# Changing the interface of a minibinder against NadR

The starting design is a 76-residue minibinder that lays a four-stranded sheet against the transcription repressor NadR from Bacillota. All structures and binding effects described here are predicted by computer, not measured in a laboratory.

Target sequence, possibly one domain of NadR: MMSEERRRLLIEKLERSDTPIIGSELAELFDVTRQVIVQDIAIIRASGVPVIATSSGYTLKKQIANNRLLRTIVSKHDGFNRMEEELRIIVEYGGKIIDVIVEHPIYGEIVGVLNIETQADVDHFVSKIQNTAAKPLSILTHGDHIHTIEVPSEKIYQLILKELSDKDFID

Starting binder: DDDDKYDTQIFDYEFTFKNGIRIEIQIVIVTDKDGKGFADVDVWVLDGDDELYYMNFIKPIHNEQDIVELFKELFQ

Here is the predicted structure of the unmutated complex.
């Protein structure tokens, strides 16, 4: 099997799976080494296919609950305290922060997965980030932020936008 | 076969912090014979069984200096 065809079939497998697939399972399925799967995923990502690597394996799917909506927020904030306040506003209305896209001045587009749904989740995230002096975590505070959020309804989304606008997080 | 066209280097790092946080970093550098390609970077921030944060980005690699710059930014 040619490597380009293997990568196409790998994408199809991930697209059809409702759950993540670990790298060793993909390696066995395609009769290649795990290192070849890691290379394939990197090439697939470089081509623009957004493969997520979870602790349970690779997936292409964002998990959303039935009867909820995905929406985006383009926000402006300086520093960690403003980011925390934004997260708490979204969660207070029943929104869930799925991911963030950060336009980093050096790395370009960085996709971060958060899955923050409750005030306890915000507390846990903020507490751990503030208490960890790790260079990769500082990347989260640079650049413009685009949040993907899950909301119960369009009405709730508009309420979130209004409060964020009133507090100068968005235009 | 395009597997023979690329040189792939995989770097795996794990850091454990006193507050219970583990950070796992995988850096996959894929380059052609001219040294051009990209780095695919995954970062997992873990607290026990909880995945607090995950990020991925692609950095273009035009020369060896781009690789040096990536490692400096991530670890220094």

The binder's fourth strand pairs with a target strand through backbone hydrogen bonds, from binder Tyr54 and Asn56 to target Val113 and Val111. On the third strand, Asp40 and Asp42 form salt bridges with target Arg45. The binder's helix rests against target Tyr107 and Pro136, and its acidic N-terminal loop lies beside the target's first helix.

Each step changes the reference, meaning the best design so far, and is compared with it.

## Step 1: Positions 57 and 73

Tryptophan in place of Phe57, with alanine in place of Glu73, is expected to hurt binding. The larger ring still touches target Tyr107 and Ile110, and alanine still touches that tyrosine. Contacts rearrange at the binder's N-terminus, but nothing at the changed positions explains the result.

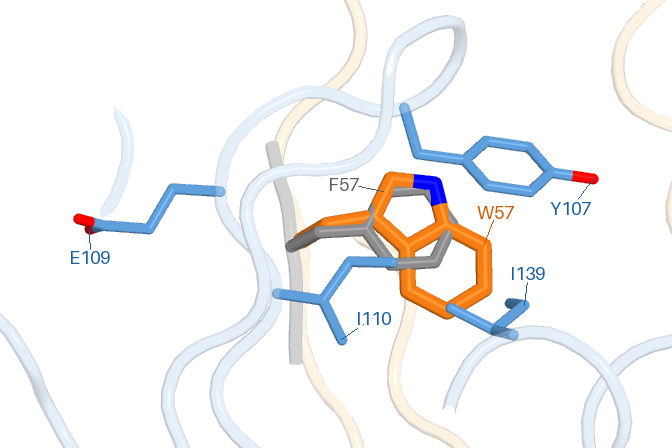
Tryptophan (orange) in place of binder Phe57 (gray), with target Tyr107, Ile110 and Ile139 in blue. In every panel, a dashed line is a polar contact in that particular model; the text follows the consensus of the predictions, so the two can differ.

## Step 2: Positions 1, 2 and 26

With alanine in place of Asp1, isoleucine in place of Asp2 and leucine in place of Gln26, predicted affinity decreases. Leu26, on the second strand, packs better against target Val38, but the N-terminal loop gives up a hydrogen bond to target Ser3 and a salt bridge to target Arg7. These polar losses may outweigh the packing.

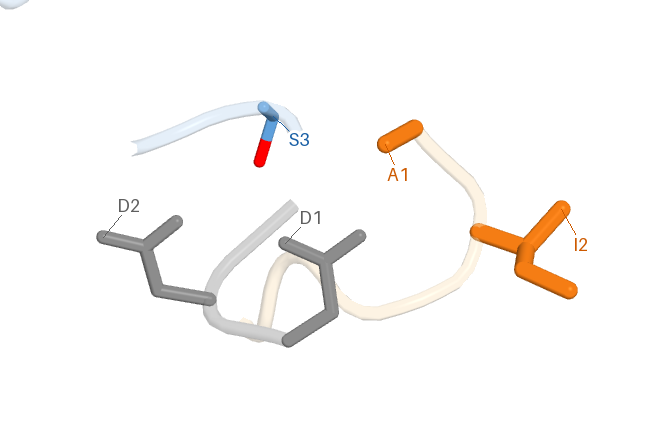
Alanine and isoleucine in place of binder Asp1 and Asp2, with target Ser3 and the old binder laid onto the new pose.

## Step 3: Positions 50 and 53

Tyrosine in place of Asp50 and asparagine in place of Tyr53 are expected to reduce affinity sharply. Asp50 only grazes target His124, whereas Tyr53 covers target Gly112, Leu114, Phe125 and Leu140. Small, polar asparagine probably suits that hydrophobic patch poorly, although the variant cannot be placed reliably enough to check.

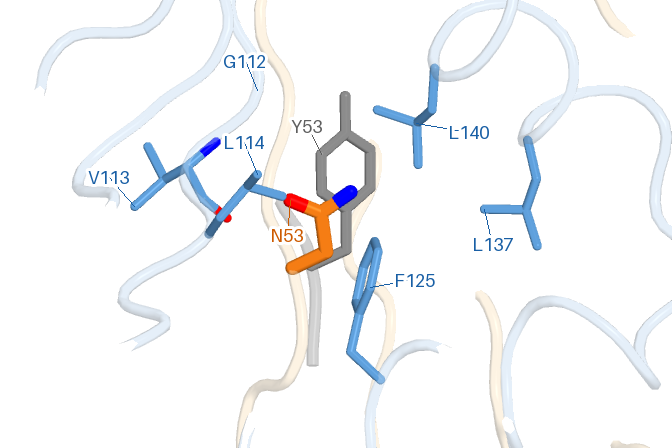
Asparagine in place of binder Tyr53, with target Gly112, Leu114, Phe125 and Leu140.

## Step 4: Position 8

Asparagine in place of Thr8 comes out behind in the prediction. Both residues touch and hydrogen-bond to target Gln39, so the contacts offer no explanation for this first-strand result.

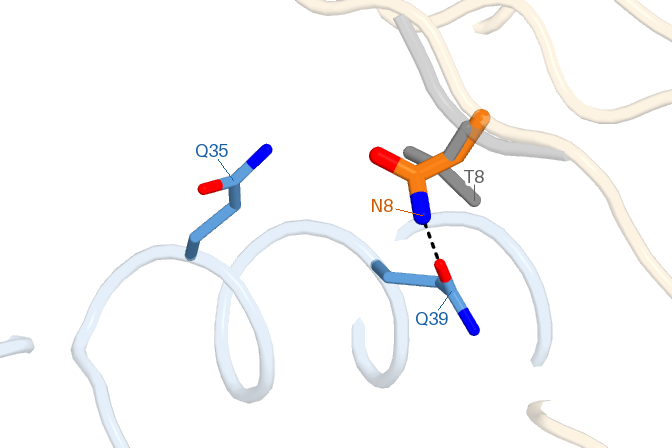
Asparagine in place of binder Thr8, with target Gln35 and Gln39.

## Step 5: Position 6

With glutamate in place of Tyr6, the modelled interface deteriorates. The tyrosine reaches from the N-terminal loop to rest on target Ile43, which glutamate hardly meets. A charged side chain is probably a poor substitute for a ring against this nonpolar helix surface.

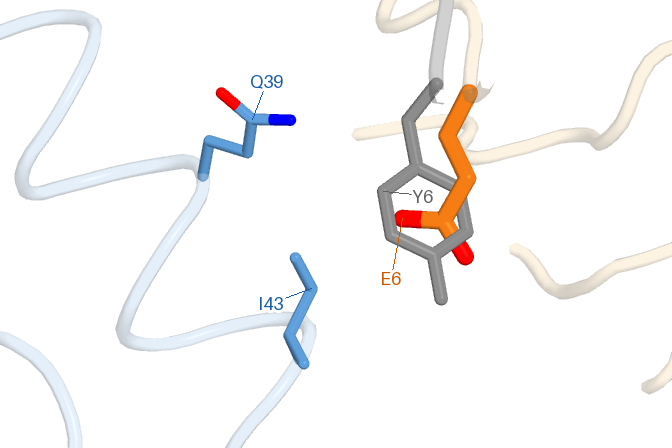
Glutamate in place of binder Tyr6, with target Gln39 and Ile43.

## Step 6: Positions 53, 55 and 57

Glycine in place of Tyr53, with tyrosine in place of both Met55 and Phe57, is expected to hurt binding greatly. In the reference, these fourth-strand side chains cover a largely hydrophobic stretch including target Tyr107, Ile110, Leu114 and Pro136. Glycine probably leaves a gap, and the tyrosines may crowd their neighbours, but the variant's placement is too uncertain to tell.

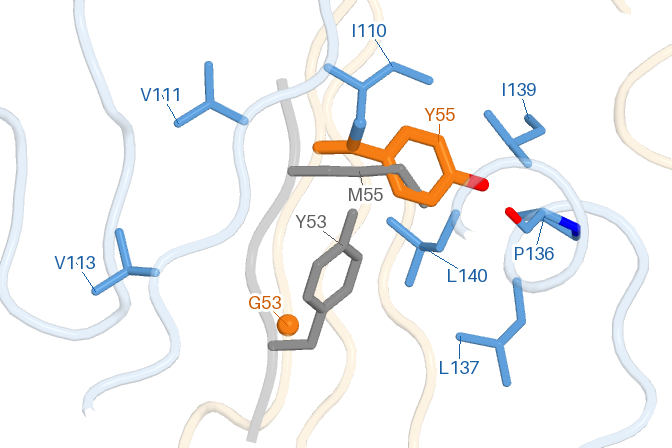
Glycine and tyrosine in place of binder Tyr53 and Met55, with target Ile110, Pro136, Ile139 and Leu140.

## Step 7: Positions 54 and 74

Given histidine in place of Tyr54 and glutamate in place of Leu74, predicted affinity decreases. Histidine preserves the strand pairing but loses packing against target Ile52 and Val113, along with hydrogen bonds to target Arg45 and the Ala53 backbone. In the binder's helix, Glu74 trades packing on target Pro136 for a hydrogen bond to target Tyr107. Either change could be responsible.

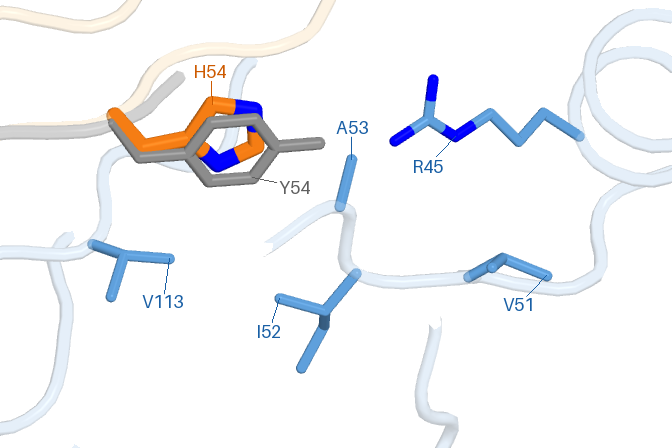
Histidine in place of binder Tyr54, with target Arg45, Ile52, Ala53 and Val113.

## Step 8: Position 73

Serine in place of Glu73 is expected to enhance affinity. This helix position keeps its contact with target Tyr107 and adds a hydrogen bond to it, although binder Leu70 loses touch with that residue. The short side chain seems to hold its hydroxyl at a suitable distance. The Ser73 design becomes the reference.

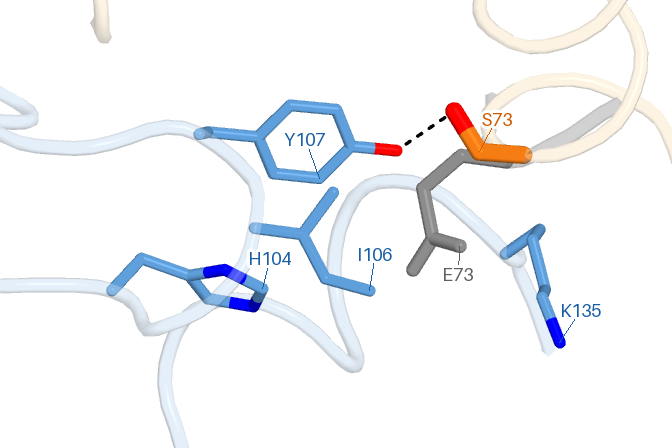
Serine in place of binder Glu73, with target His104, Ile106 and Tyr107.

## Step 9: Positions 1 and 8

Glutamate in place of Asp1 and isoleucine in place of Thr8 come out behind in the prediction. Glu1 touches target Met2 instead of hydrogen-bonding to target Ser3. Ile8 still meets target Gln39 but has no hydroxyl to bond with it. The lost hydrogen bonds may contribute.

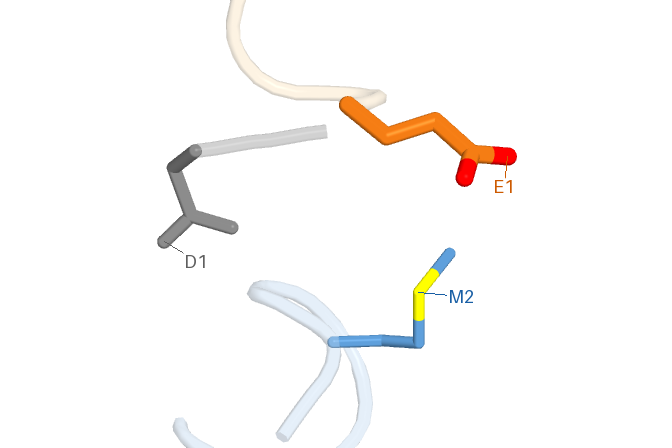
Glutamate in place of binder Asp1, with target Met2 and the old binder laid onto the new pose.

## Step 10: Position 55

Leucine in place of Met55 is expected to reduce affinity. Methionine reaches target Ile110, Pro136 and Ile139; leucine keeps only Ile139 of these and adds target Leu140. Both are hydrophobic, so shape probably matters, with the flexible, unbranched methionine fitting this surface better.

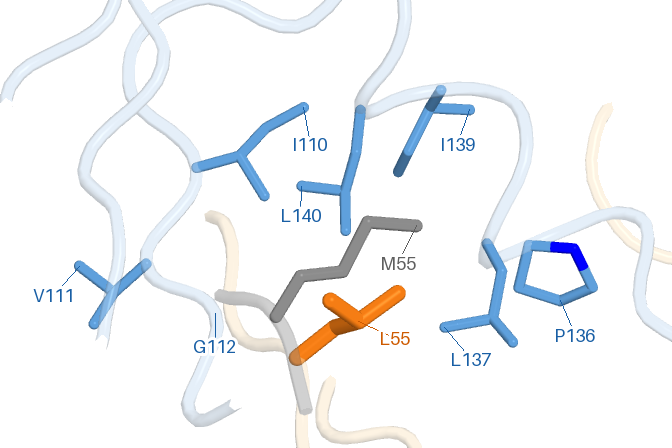
Leucine in place of binder Met55, with target Ile110, Pro136, Ile139 and Leu140.

## Step 11: Positions 17 and 53

With tyrosine in place of Phe17 and leucine in place of Tyr53, predicted affinity increases. Tyr17, on the first strand, retains the contacts with target Thr132 and Ala134. Leu53 covers less of its patch than tyrosine but holds target Leu114 and Leu140, suggesting that a ring is unnecessary there. These contacts do not explain the gain, and neither change can be credited alone. Both enter the reference.

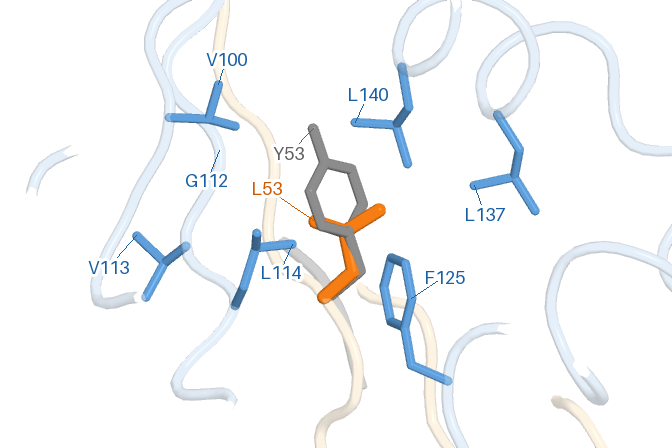
Leucine in place of binder Tyr53, with target Leu114, Phe125 and Leu140.

## Step 12: Positions 8 and 38

Tyrosine in place of both Thr8 and Phe38 comes out far behind in the prediction. Tyr8 loses the hydrogen bond to target Gln39 but reaches target Ile43. On the third strand, Phe38 lies across target Ala42, Ile43 and Ala46, whereas Tyr38 retains only Ala46. Its hydroxyl may fit this nonpolar surface poorly, or the new rings may compete for room.

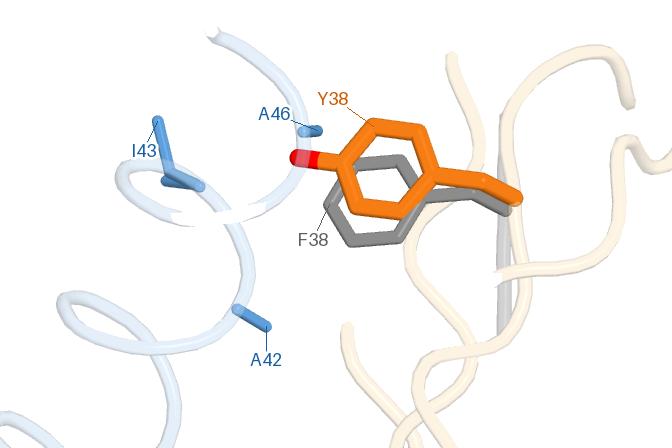
Tyrosine in place of binder Phe38, with target Ala42, Ile43 and Ala46.

## Step 13: Positions 3, 8 and 56

Isoleucine in place of Asp3, phenylalanine in place of Thr8 and valine in place of Asn56 are together expected to help binding. Ile3 makes no lasting contact, and binder Asp1 takes over at target Met2 and Ser3. Phe8 gives up the hydrogen bond to target Gln39 but lies against both it and target Ile43. Val56 keeps the backbone bond to target Val111 and the contact with target Arg45.

Wider packing and valine's preference for strands are plausible contributors, though neither is isolated. All three changes join the reference.

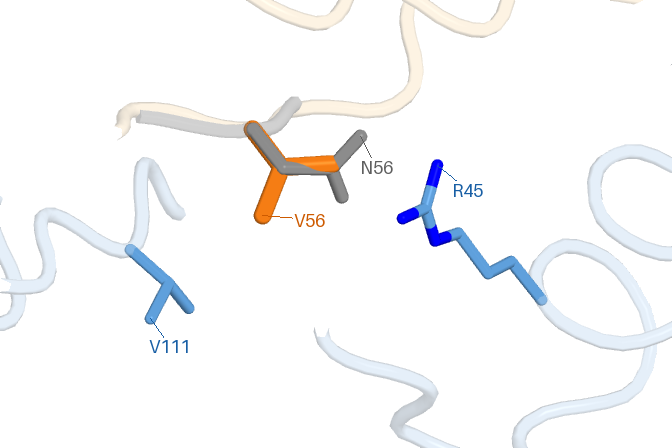
Valine in place of binder Asn56, with target Arg45 and Val111.

## Step 14: Positions 8, 19 and 54

With asparagine in place of Phe8, aspartate in place of Asn19 and methionine in place of Tyr54, the modelled interface deteriorates markedly. Asn8 hydrogen-bonds to target Gln39 but no longer reaches target Ile43. Asp19 loses its loop's hydrogen bonds to target Lys128, Asn131 and Thr132, perhaps because a carboxylate cannot donate them as an amide can. Met54, like histidine earlier, keeps the strand pairing without the bonds to target Arg45 and Ala53. Any of these losses may matter.

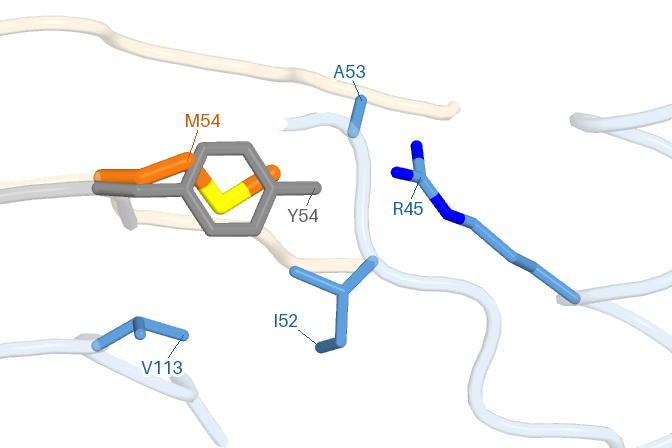
Methionine in place of binder Tyr54, with target Arg45, Ile52, Ala53 and Val113.

## Step 15: Positions 44 and 47

Phenylalanine in place of Trp44 and isoleucine in place of Asp47 are expected to reduce affinity greatly. Both third-strand positions still touch the target, but phenylalanine lacks the ring NH that bonds to the backbone of target Ala53. Isoleucine forfeits a hydrogen bond to target His124 and a salt bridge to target Lys128. Packing alone apparently cannot replace this set of polar interactions.

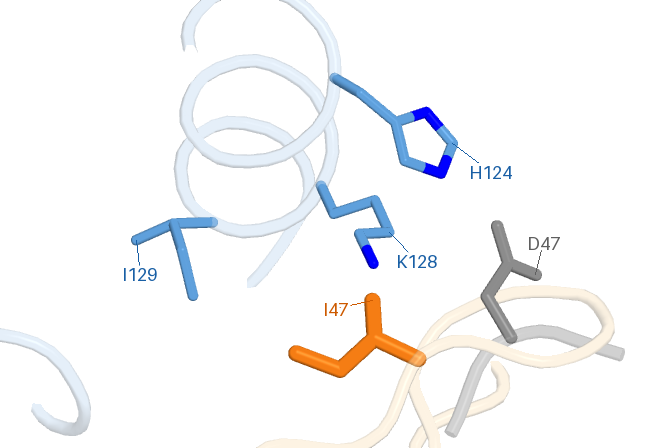
Isoleucine in place of binder Asp47, with target His124 and Lys128.

## Step 16: Positions 16, 53 and 55

With isoleucine in place of Thr16, glycine in place of Leu53 and glutamate in place of Met55, predicted affinity decreases steeply. Position 16 has no lasting target contact before or after. Positions 53 and 55 let go of target Gly112, Leu114, Pro136 and Leu140, and the binder shifts. The likely cause is removing one hydrophobic anchor while putting a charge at the other.

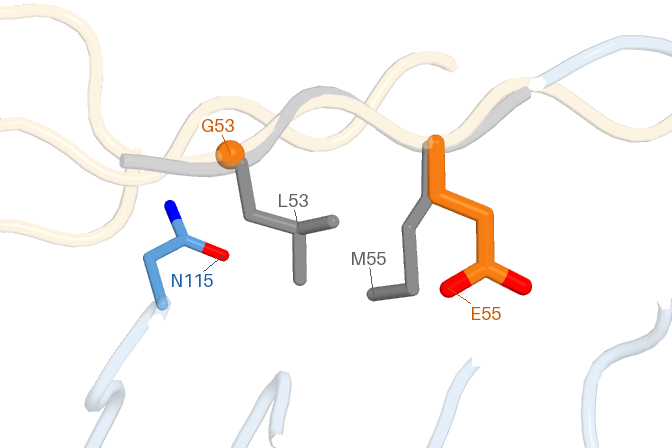
Glycine and glutamate in place of binder Leu53 and Met55, with target Asn115 and the old binder laid onto the new pose.

## Step 17: Position 73

Leucine in place of Ser73 comes out far behind in the prediction. Leucine touches target Tyr107 and Ile139 but loses the hydrogen bond to the tyrosine. Elsewhere, binder Asn19 loses its bonds to target Lys128, and binder Phe38 leaves target Ile43. The bulkier side chain may therefore disturb how the whole binder sits.

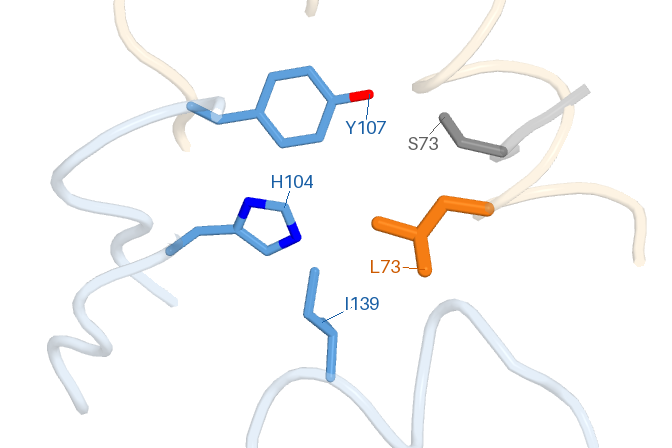
Leucine in place of binder Ser73, with target His104, Tyr107 and Ile139.

## The final design

The reference from step 13 is the best overall and comes out far ahead of the starting design in the prediction, with a confidently modelled interface. Its new residues are Ile3, Phe8, Tyr17, Leu53, Val56 and Ser73.

Final binder: DDIDKYDFQIFDYEFTYKNGIRIEIQIVIVTDKDGKGFADVDVWVLDGDDELLYMVFIKPIHNEQDIVELFKSLFQ

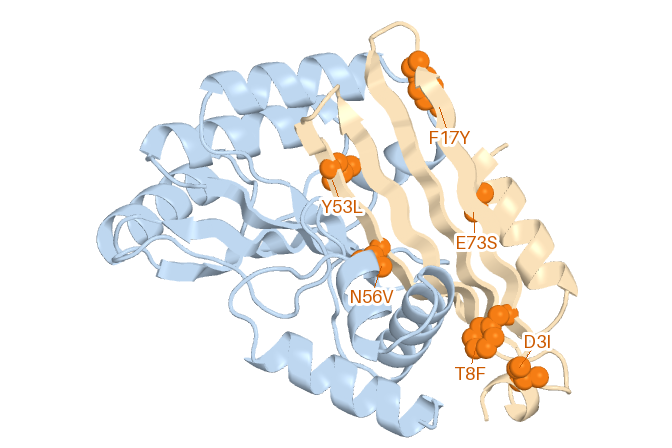
The final complex, with the target in pale blue, the binder in pale orange and side chains that differ from the start as orange spheres.

## What NadR wants from a binder

The predictions favor a binder strand that pairs with target Val111 and Val113 and sets hydrophobic side chains against target Leu114, Pro136 and Leu140. Binder position 53 accepts leucine or tyrosine, and position 55 prefers methionine to leucine. Against the target helix around Ile43, the favored design presents Tyr6, Phe8 and Phe38.

Around this packing, the predictions favor specific polar partners. The clearest is a small hydrogen-bonding side chain, serine, at binder position 73 beside target Tyr107. Combined changes also support keeping binder Tyr54 and Trp44 at the target Ala53 backbone, Asp47 beside target His124 and Lys128, and Asn19 near target Thr132. Binder Asp40 and Asp42 retain their salt bridges to target Arg45, but their importance is untested.

Single changes argue against glutamate at binder position 6, asparagine at 8 and leucine at 73. Combined changes argue, less directly, against glycine or asparagine at 53, glutamate at 55 and tyrosine at 38. Overall, the predictions favor hydrophobic side chains that fit the nonpolar patches while leaving the main hydrogen bonds and salt bridges around them intact.